Side-chain swaps in a minibinder against a PPOX class F420-dependent oxidoreductase

The starting design is a 74-residue minibinder modelled against a PPOX class F420-dependent oxidoreductase from unclassified Acidobacteriota. Its second strand pairs with a target strand, its second helix lies across the target's sheet, and its tail reaches a patch of aromatic and arginine side chains. All structures and binding effects here are computational predictions, not experimental measurements.

Target: MAVKIPQALKKILEDKAYGHVVTFNPAGRPELTMVWMDVDGDELLFNTAEGRRKPDNIRRNPRVIVSVQDRNNPQTYAVFHGKARVTDAGADAHIDKLAKRFLGVEKYPYRQPNEKRVIVRIGVERISGYGWS

Starting design: MSERALAEFKELVREAAEEHGFDPERVTVRQDDDGDVEIEFAGDFDERVDVIPVLARALDEAARRFPEEFAGFQ

Predicted complex (target, then binder):
Amino acid sequence: MAVKIPQALKKILEDKAYGHVVTFNPAGRPELTMVWMDVDGDELLFNTAEGRRKPDNIRRNPRVIVSVQDRNNPQTYAVFHGKARVTDAGADAHIDKLAKRFLGVEKYPYRQPNEKRVIVRIGVERISGYGWS
Amino acid sequence: MSERALAEFKELVREAAEEHGFDPERVTVRQDDDGDVEIEFAGDFDERVDVIPVLARALDEAARRFPEEFAGFQ
Repeated sequence: MAVKIPQALKKILEDKAYGHVVTFNPAGRPELTMVWMDVDGDELLFNTAEGRRKPDNIRRNPRVIVSVQDRNNPQTYAVFHGKARVTDAGADAHIDKLAKRFLGVEKYPYRQPNEKRVIVRIGVERISGYGWS
Repeated sequence: MSERALAEFKELVREAAEEHGFDPERVTVRQDDDGDVEIEFAGDFDERVDVIPVLARALDEAARRFPEEFAGFQ
């Protein structure tokens, strides 16, 4: 059942947060990678492209775990458990929004030819961690 | 990822594992065909839930040291 994201965590997420996302590969083993994390209401989200491991893993198994650290106090962290879905609406604008936030540039400079951007949205079911409540 | 950045990231992961008392041989730092890096865990993940924030610190430090490399993986 989806839960609300507390305002203290929204502040952490909006302050250039790196998300550490766990997805599960075909063998069922966890894979941990880093993304530019975003939040929209009570959903977490990040941007990636088709043909990468994360969207393929998520379509097979929608379970995800996301860890974020407070960039101003690294001992403060949150762990989000939830289910992800992949969508493409607005994905090109979203990666440019993230590039502006994290790099200070208007457009994401590392696009590959003919890549298709997608957004992964995560409905949060449980939150744990230390120092944020 | 550059050879130097990958080597520093592997060392950060090994140090984090040892510092927090889990066997560094049970995690693998991998680079896929697109050059993206990941940490893969051996065994049942449910037994290692507390390891995520520990290894996340290693990822954050690596991304701070090599921000453009990690930006290229988005």

Each trial alters the parent sequence, meaning the best binder so far, and is compared with it.

The first trial puts aspartate in place of Phe45, a loop residue resting against target Val22, Pro30 and Ile65. The result is a poorer predicted binder. Asp45 finds no stable partner, probably because a short, charged group cannot cover this nonpolar patch.

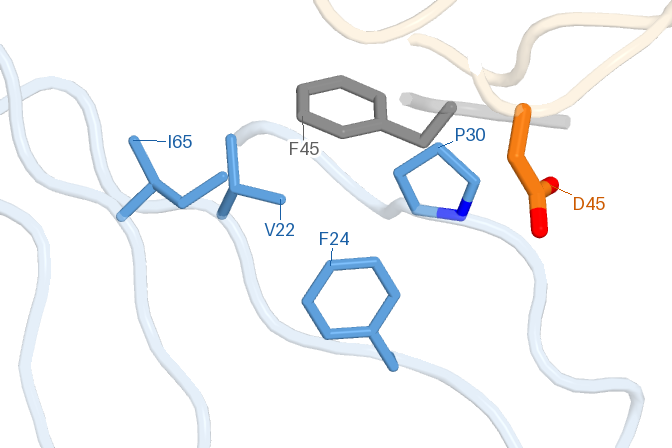
Aspartate in place of Phe45 near target Val22, Phe24, Pro30 and Ile65, with the old side chain gray, the new orange and target residues blue. Only one of the repeated predictions is pictured each time, with dashes for its possible hydrogen bonds; only those that persist from model to model count as bonds in the text.

Next comes glutamine in place of Phe41, a strand residue that touches target Pro30 and Leu32 and shares a backbone hydrogen bond with Pro30. The variant is a poorer predicted binder. These contacts vanish, as does the backbone bond from binder Ile39 to target Leu32, suggesting that a polar residue here loosens the strand pairing.

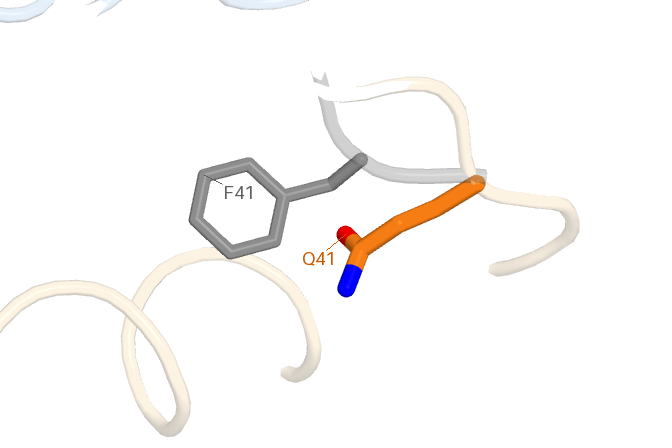
Glutamine in place of Phe41, with the old binder superposed on the new pose and no target residue near enough to draw.

In the second helix, valine goes in place of Ala56, which touches target His20 and hydrogen-bonds to it through the backbone. This gives a much poorer predicted binder. Val56 still meets His20 but loses the bond, perhaps because its branches hold the helix away.

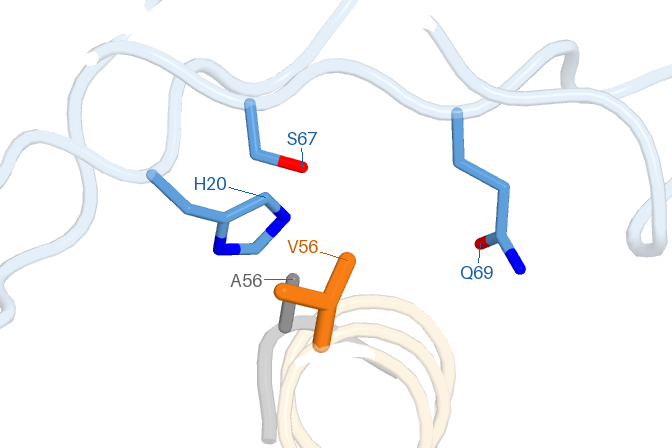
Valine in place of Ala56, with target His20, Ser67 and Gln69.

One trial combines leucine in place of Phe41, beside target Pro30 and Leu32, with leucine in place of Asp60, which touches target Tyr18 and hydrogen-bonds to His20. Together they make a much poorer predicted binder. Leu41 keeps Pro30 but releases Leu32, while Leu60 lies against Tyr18 and Gln69 without the His20 bond. Either swap could be responsible.

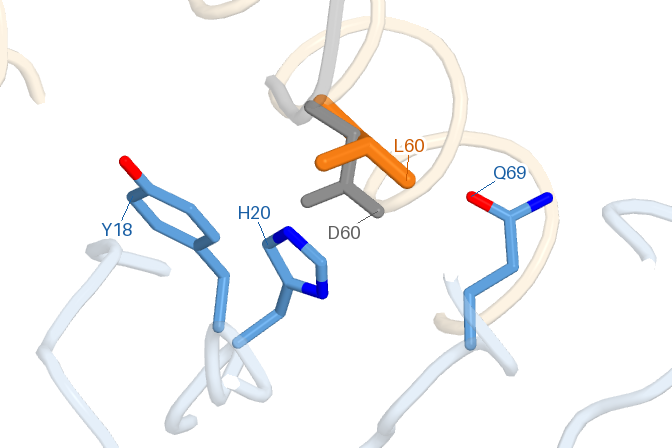
Leucine in place of Asp60, with target Tyr18, His20 and Gln69.

Glutamate is tried in place of Leu55, a helix residue that only grazes target Leu32. It yields a poorer predicted binder. Glu55 makes no lasting contact, and binder Ile52 leaves target Val22, so a charge may disturb the surrounding nonpolar packing.

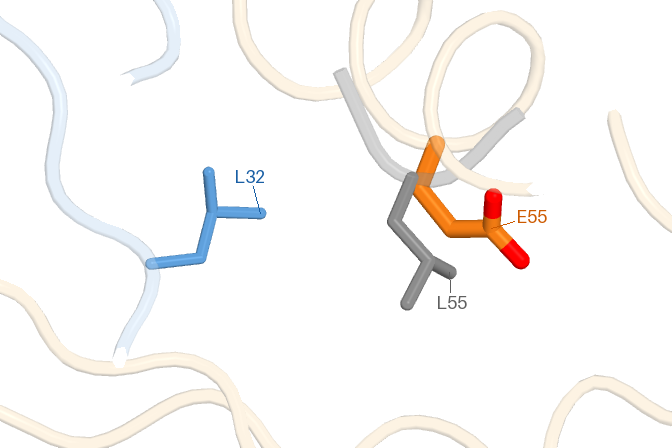
Glutamate in place of Leu55, with target Leu32.

At the binder's tip, valine goes in place of Gln74. The glutamine nestles against target Val35, Trp36 and Tyr108, hydrogen-bonds to the Trp36 backbone, and uses its own backbone to bond with Arg52, Tyr108 and Arg117. The outcome is a poorer predicted binder. Val74 loses Val35 and the bonds to Trp36 and Tyr108, probably for want of reach and a side-chain amide.

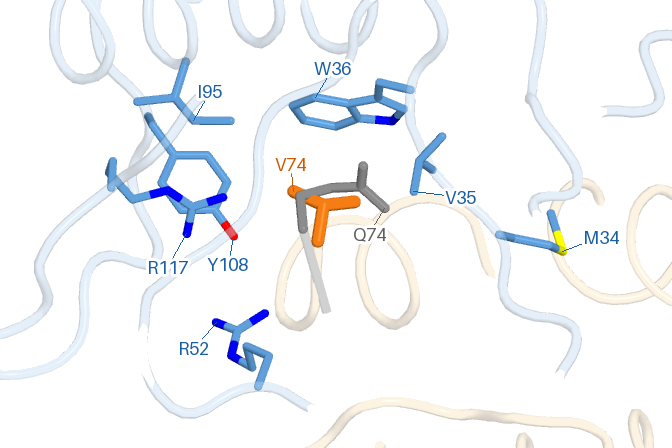
Valine in place of Gln74, with target residues including Val35, Trp36 and Tyr108.

Another pair is methionine in place of Ile39, the strand partner of target Leu32, and leucine in place of Pro53, which leans on target Tyr77. This design is a poorer predicted binder. Both positions keep their contacts, and Leu53 adds target Val79. Binder Phe45 slips off target Pro30, but the contacts offer no clear explanation.

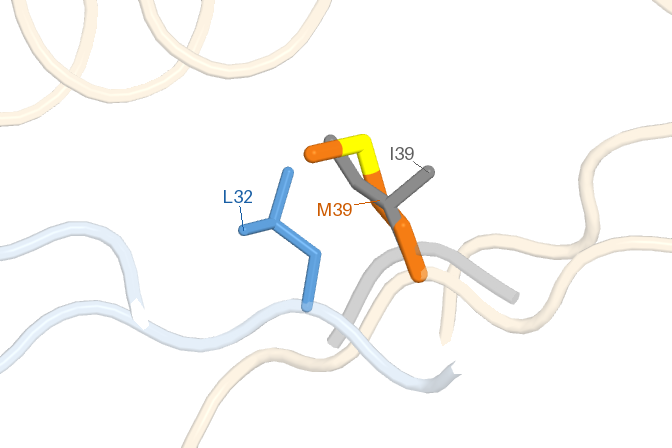
Methionine in place of Ile39, with target Leu32.

Glutamate is then tested in place of Gln74, whose side chain bonds to the target's Trp36 backbone. A much poorer predicted binder results, and the model cannot place it reliably on the target. Glutamate has glutamine's shape but is charged and cannot donate a side-chain hydrogen bond, which may matter despite the nearby arginines.

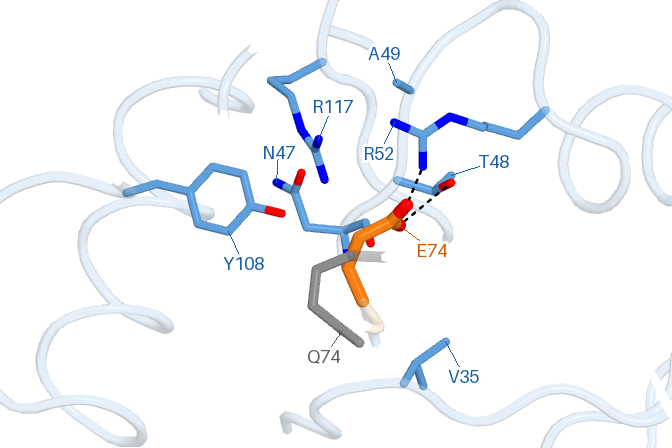
Glutamate in place of Gln74, with target residues including Val35, Arg52, Tyr108 and Arg117.

Proline in place of Asp60 alters the helix where it meets target Tyr18 and His20. The variant is a much poorer predicted binder. Pro60 touches only target Gln69; it cannot make the His20 bond and probably distorts the helix too.

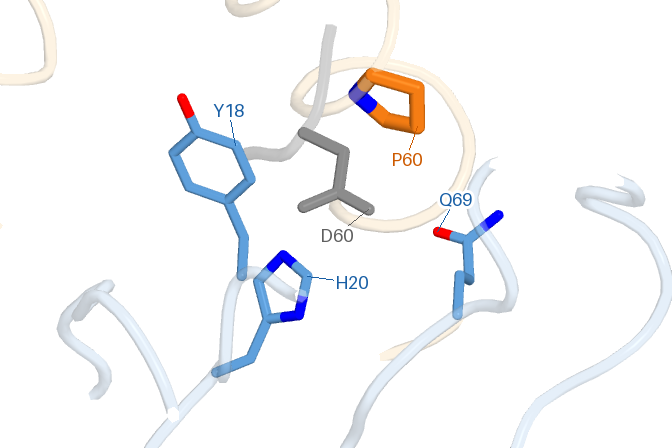
Proline in place of Asp60, with target Tyr18, His20 and Gln69.

The next trial joins glycine in place of Ala56, against target His20, with lysine in place of Gly72, which skims target Tyr108 and Tyr110. The combination is a better predicted binder and becomes the parent sequence. Gly56 keeps the backbone bond to His20, while Lys72 lies against Tyr110 and forms a backbone bond with Tyr108. Binder Pro53 and Leu55 also gain contact with target Val79 and Leu32, respectively. A closer helix or a better anchored tail could explain the gain.

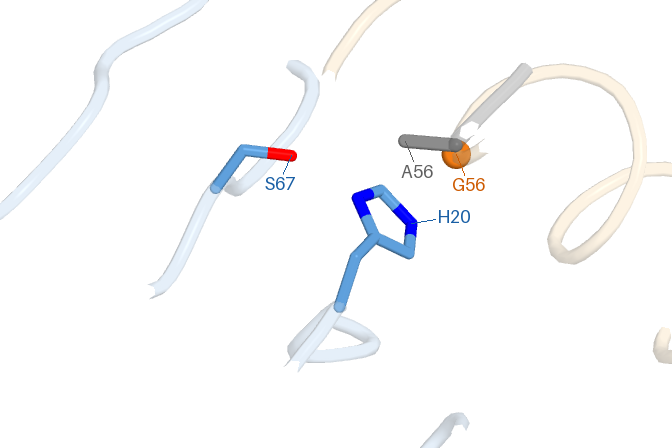
Glycine in place of Ala56, with target His20 and Ser67.

Serine goes in place of Asp46, a loop residue salt-bridged to target Arg63. It makes an equally good predicted binder and is not carried forward. The bridge disappears without replacement, so it seems to contribute little.

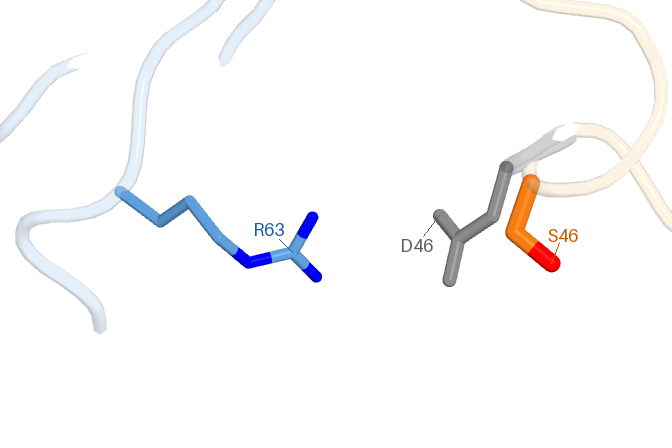
Serine in place of Asp46, with target Arg63.

Tyrosines go in place of both Ile39, paired with target Leu32, and Glu40, which hydrogen-bonds to target Asn25 and lies near Glu31. The double swap gives a poorer predicted binder. Tyr39 keeps Leu32 and Tyr40 rests on Glu31, but binder Phe41 loses Pro30 and Leu32. The added rings may crowd the paired strands.

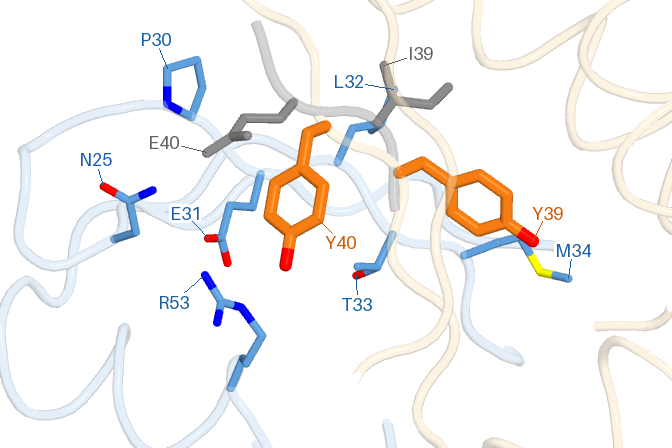
Tyrosines in place of Ile39 and Glu40, with target residues including Asn25, Pro30, Glu31 and Leu32.

Glutamate in place of Asp32, which brushes target Arg53, accompanies tyrosine in place of Gly56, backbone-bonded to target His20. This is a much poorer predicted binder. Glu32 gains a salt bridge to Arg53, and Tyr56 reaches target His20, Leu32 and Ser67. However, the His20 bond breaks and binder Ile52 leaves target Val22 and Ile65. The valine trial points to bulk at position 56 as the likelier cause.

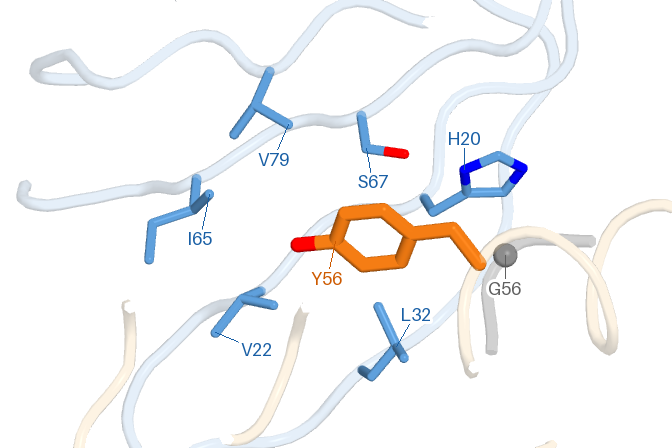
Tyrosine in place of Gly56, with target residues including His20, Leu32 and Ser67.

Asparagine is tried in place of Glu38, a strand residue that salt-bridges to target Arg53 but presses against the like-charged Glu31. The design is neither a better nor a poorer predicted binder, and the parent sequence stays. Asn38 hydrogen-bonds to Glu31 and touches Thr33, so relief of repulsion may offset the lost bridge.

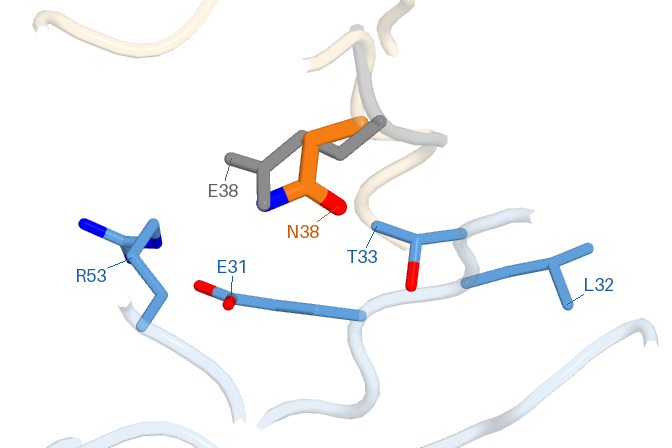
Asparagine in place of Glu38, with target Glu31, Leu32, Thr33 and Arg53.

Valine in place of Arg57, which hydrogen-bonds to target Gln69, comes with asparagine in place of Asp60, the partner of target Tyr18 and His20. The pair gives a comparable predicted binder and is set aside. Val57 hardly reaches Gln69, but Asn60 bonds to both Gln69 and His20, possibly compensating.

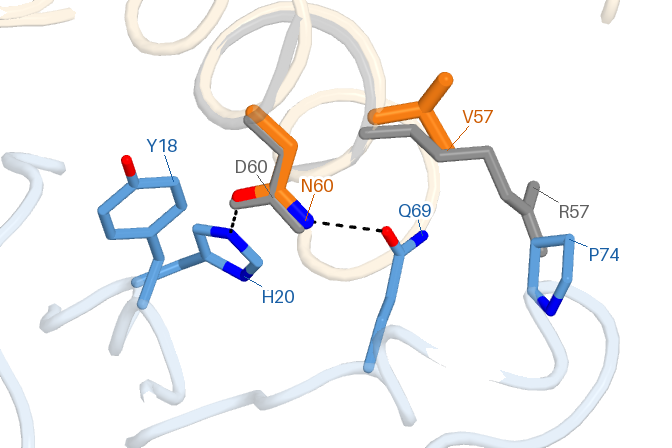
Valine in place of Arg57 and asparagine in place of Asp60, with target Tyr18, His20, Gln69 and Pro74.

Tyrosine in place of Pro53, which touches target Tyr77 and Val79, is combined with tryptophan in place of Gln74, bonded to target Trp36 and Tyr108, among others. Together they produce a much poorer predicted binder. Tyr53 gives up Val79 and bonds to the backbone of target Pro74. Trp74 gains Met34 but loses the Trp36 and Tyr108 bonds, a plausible cause, although the swaps cannot be separated.

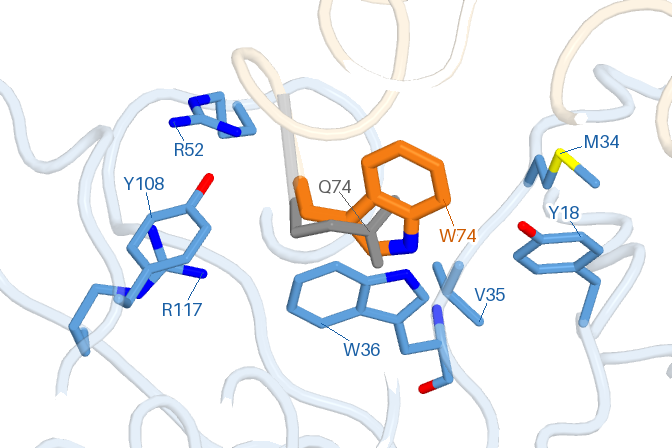
Tryptophan in place of Gln74, with target residues including Met34, Val35, Trp36 and Tyr108.

Lysine in place of Glu38 reverses the charge beside target Glu31 and Arg53. The swap makes a better predicted binder and enters the parent sequence. Lys38 salt-bridges to Glu31, though it now shares a charge with nearby Arg53. Binder Asp32, Asp34 and Asp36 engage target Arg53, Arg52 and Lys54, respectively. They also do so with asparagine at 38, so the Glu31 bridge is the likelier source of the gain.

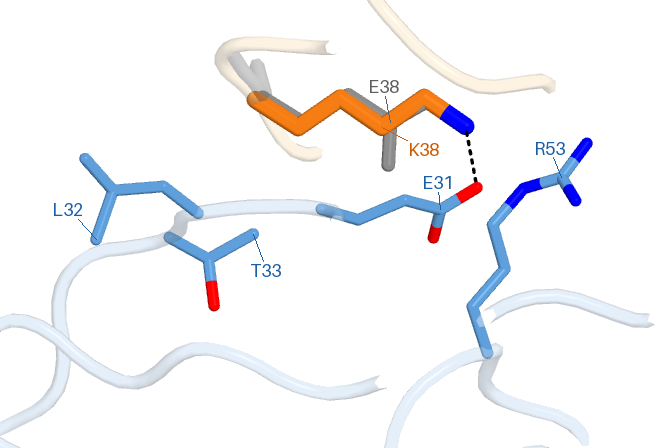
Lysine in place of Glu38, with target Glu31, Leu32, Thr33 and Arg53.

Isoleucine goes in place of Phe41, which in this parent touches target Pro30 and Leu32 without a backbone bond. The result is a better predicted binder and is kept. Ile41 gives up that packing but restores the Pro30 bond, and binder Phe45 gains target Phe24 and Ile65. Isoleucine's preference for strands may steady the pairing.

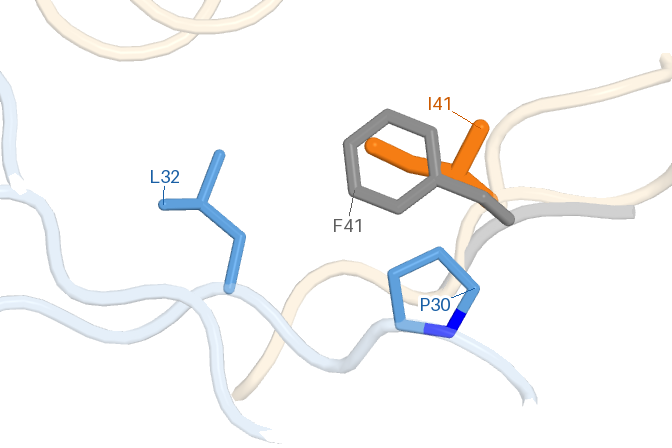
Isoleucine in place of Phe41, with target Pro30 and Leu32.

The best design overall carries Lys38, Ile41, Gly56 and Lys72. It is a much better predicted binder than the start, with a confidently modelled interface.

Final design: MSERALAEFKELVREAAEEHGFDPERVTVRQDDDGDVKIEIAGDFDERVDVIPVLGRALDEAARRFPEEFAKFQ

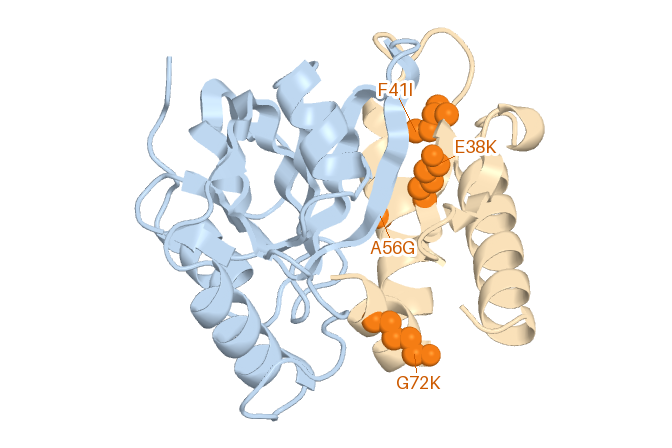
The final complex, with the target pale blue, the binder pale orange and side chains that differ from the start as orange spheres.

Along the binder's strand, the predictions favor backbone pairing with target Pro30 and Leu32, isoleucine at 39 and 41, and a positive residue at 38 facing target Glu31. They favor Phe45 over the target's Val22, Pro30 and Ile65 patch, and a nonpolar residue at 55. Facing target His20, they favor a very small residue at 56 and a hydrogen-bonding aspartate, or possibly asparagine, at 60. In the tail, they favor glutamine at 74 against target Trp36 and Tyr108, and perhaps lysine at 72, tested only with Gly56. They argue against acids at 45, 55 and 74, glutamine at 41, bulk at 56 and proline at 60.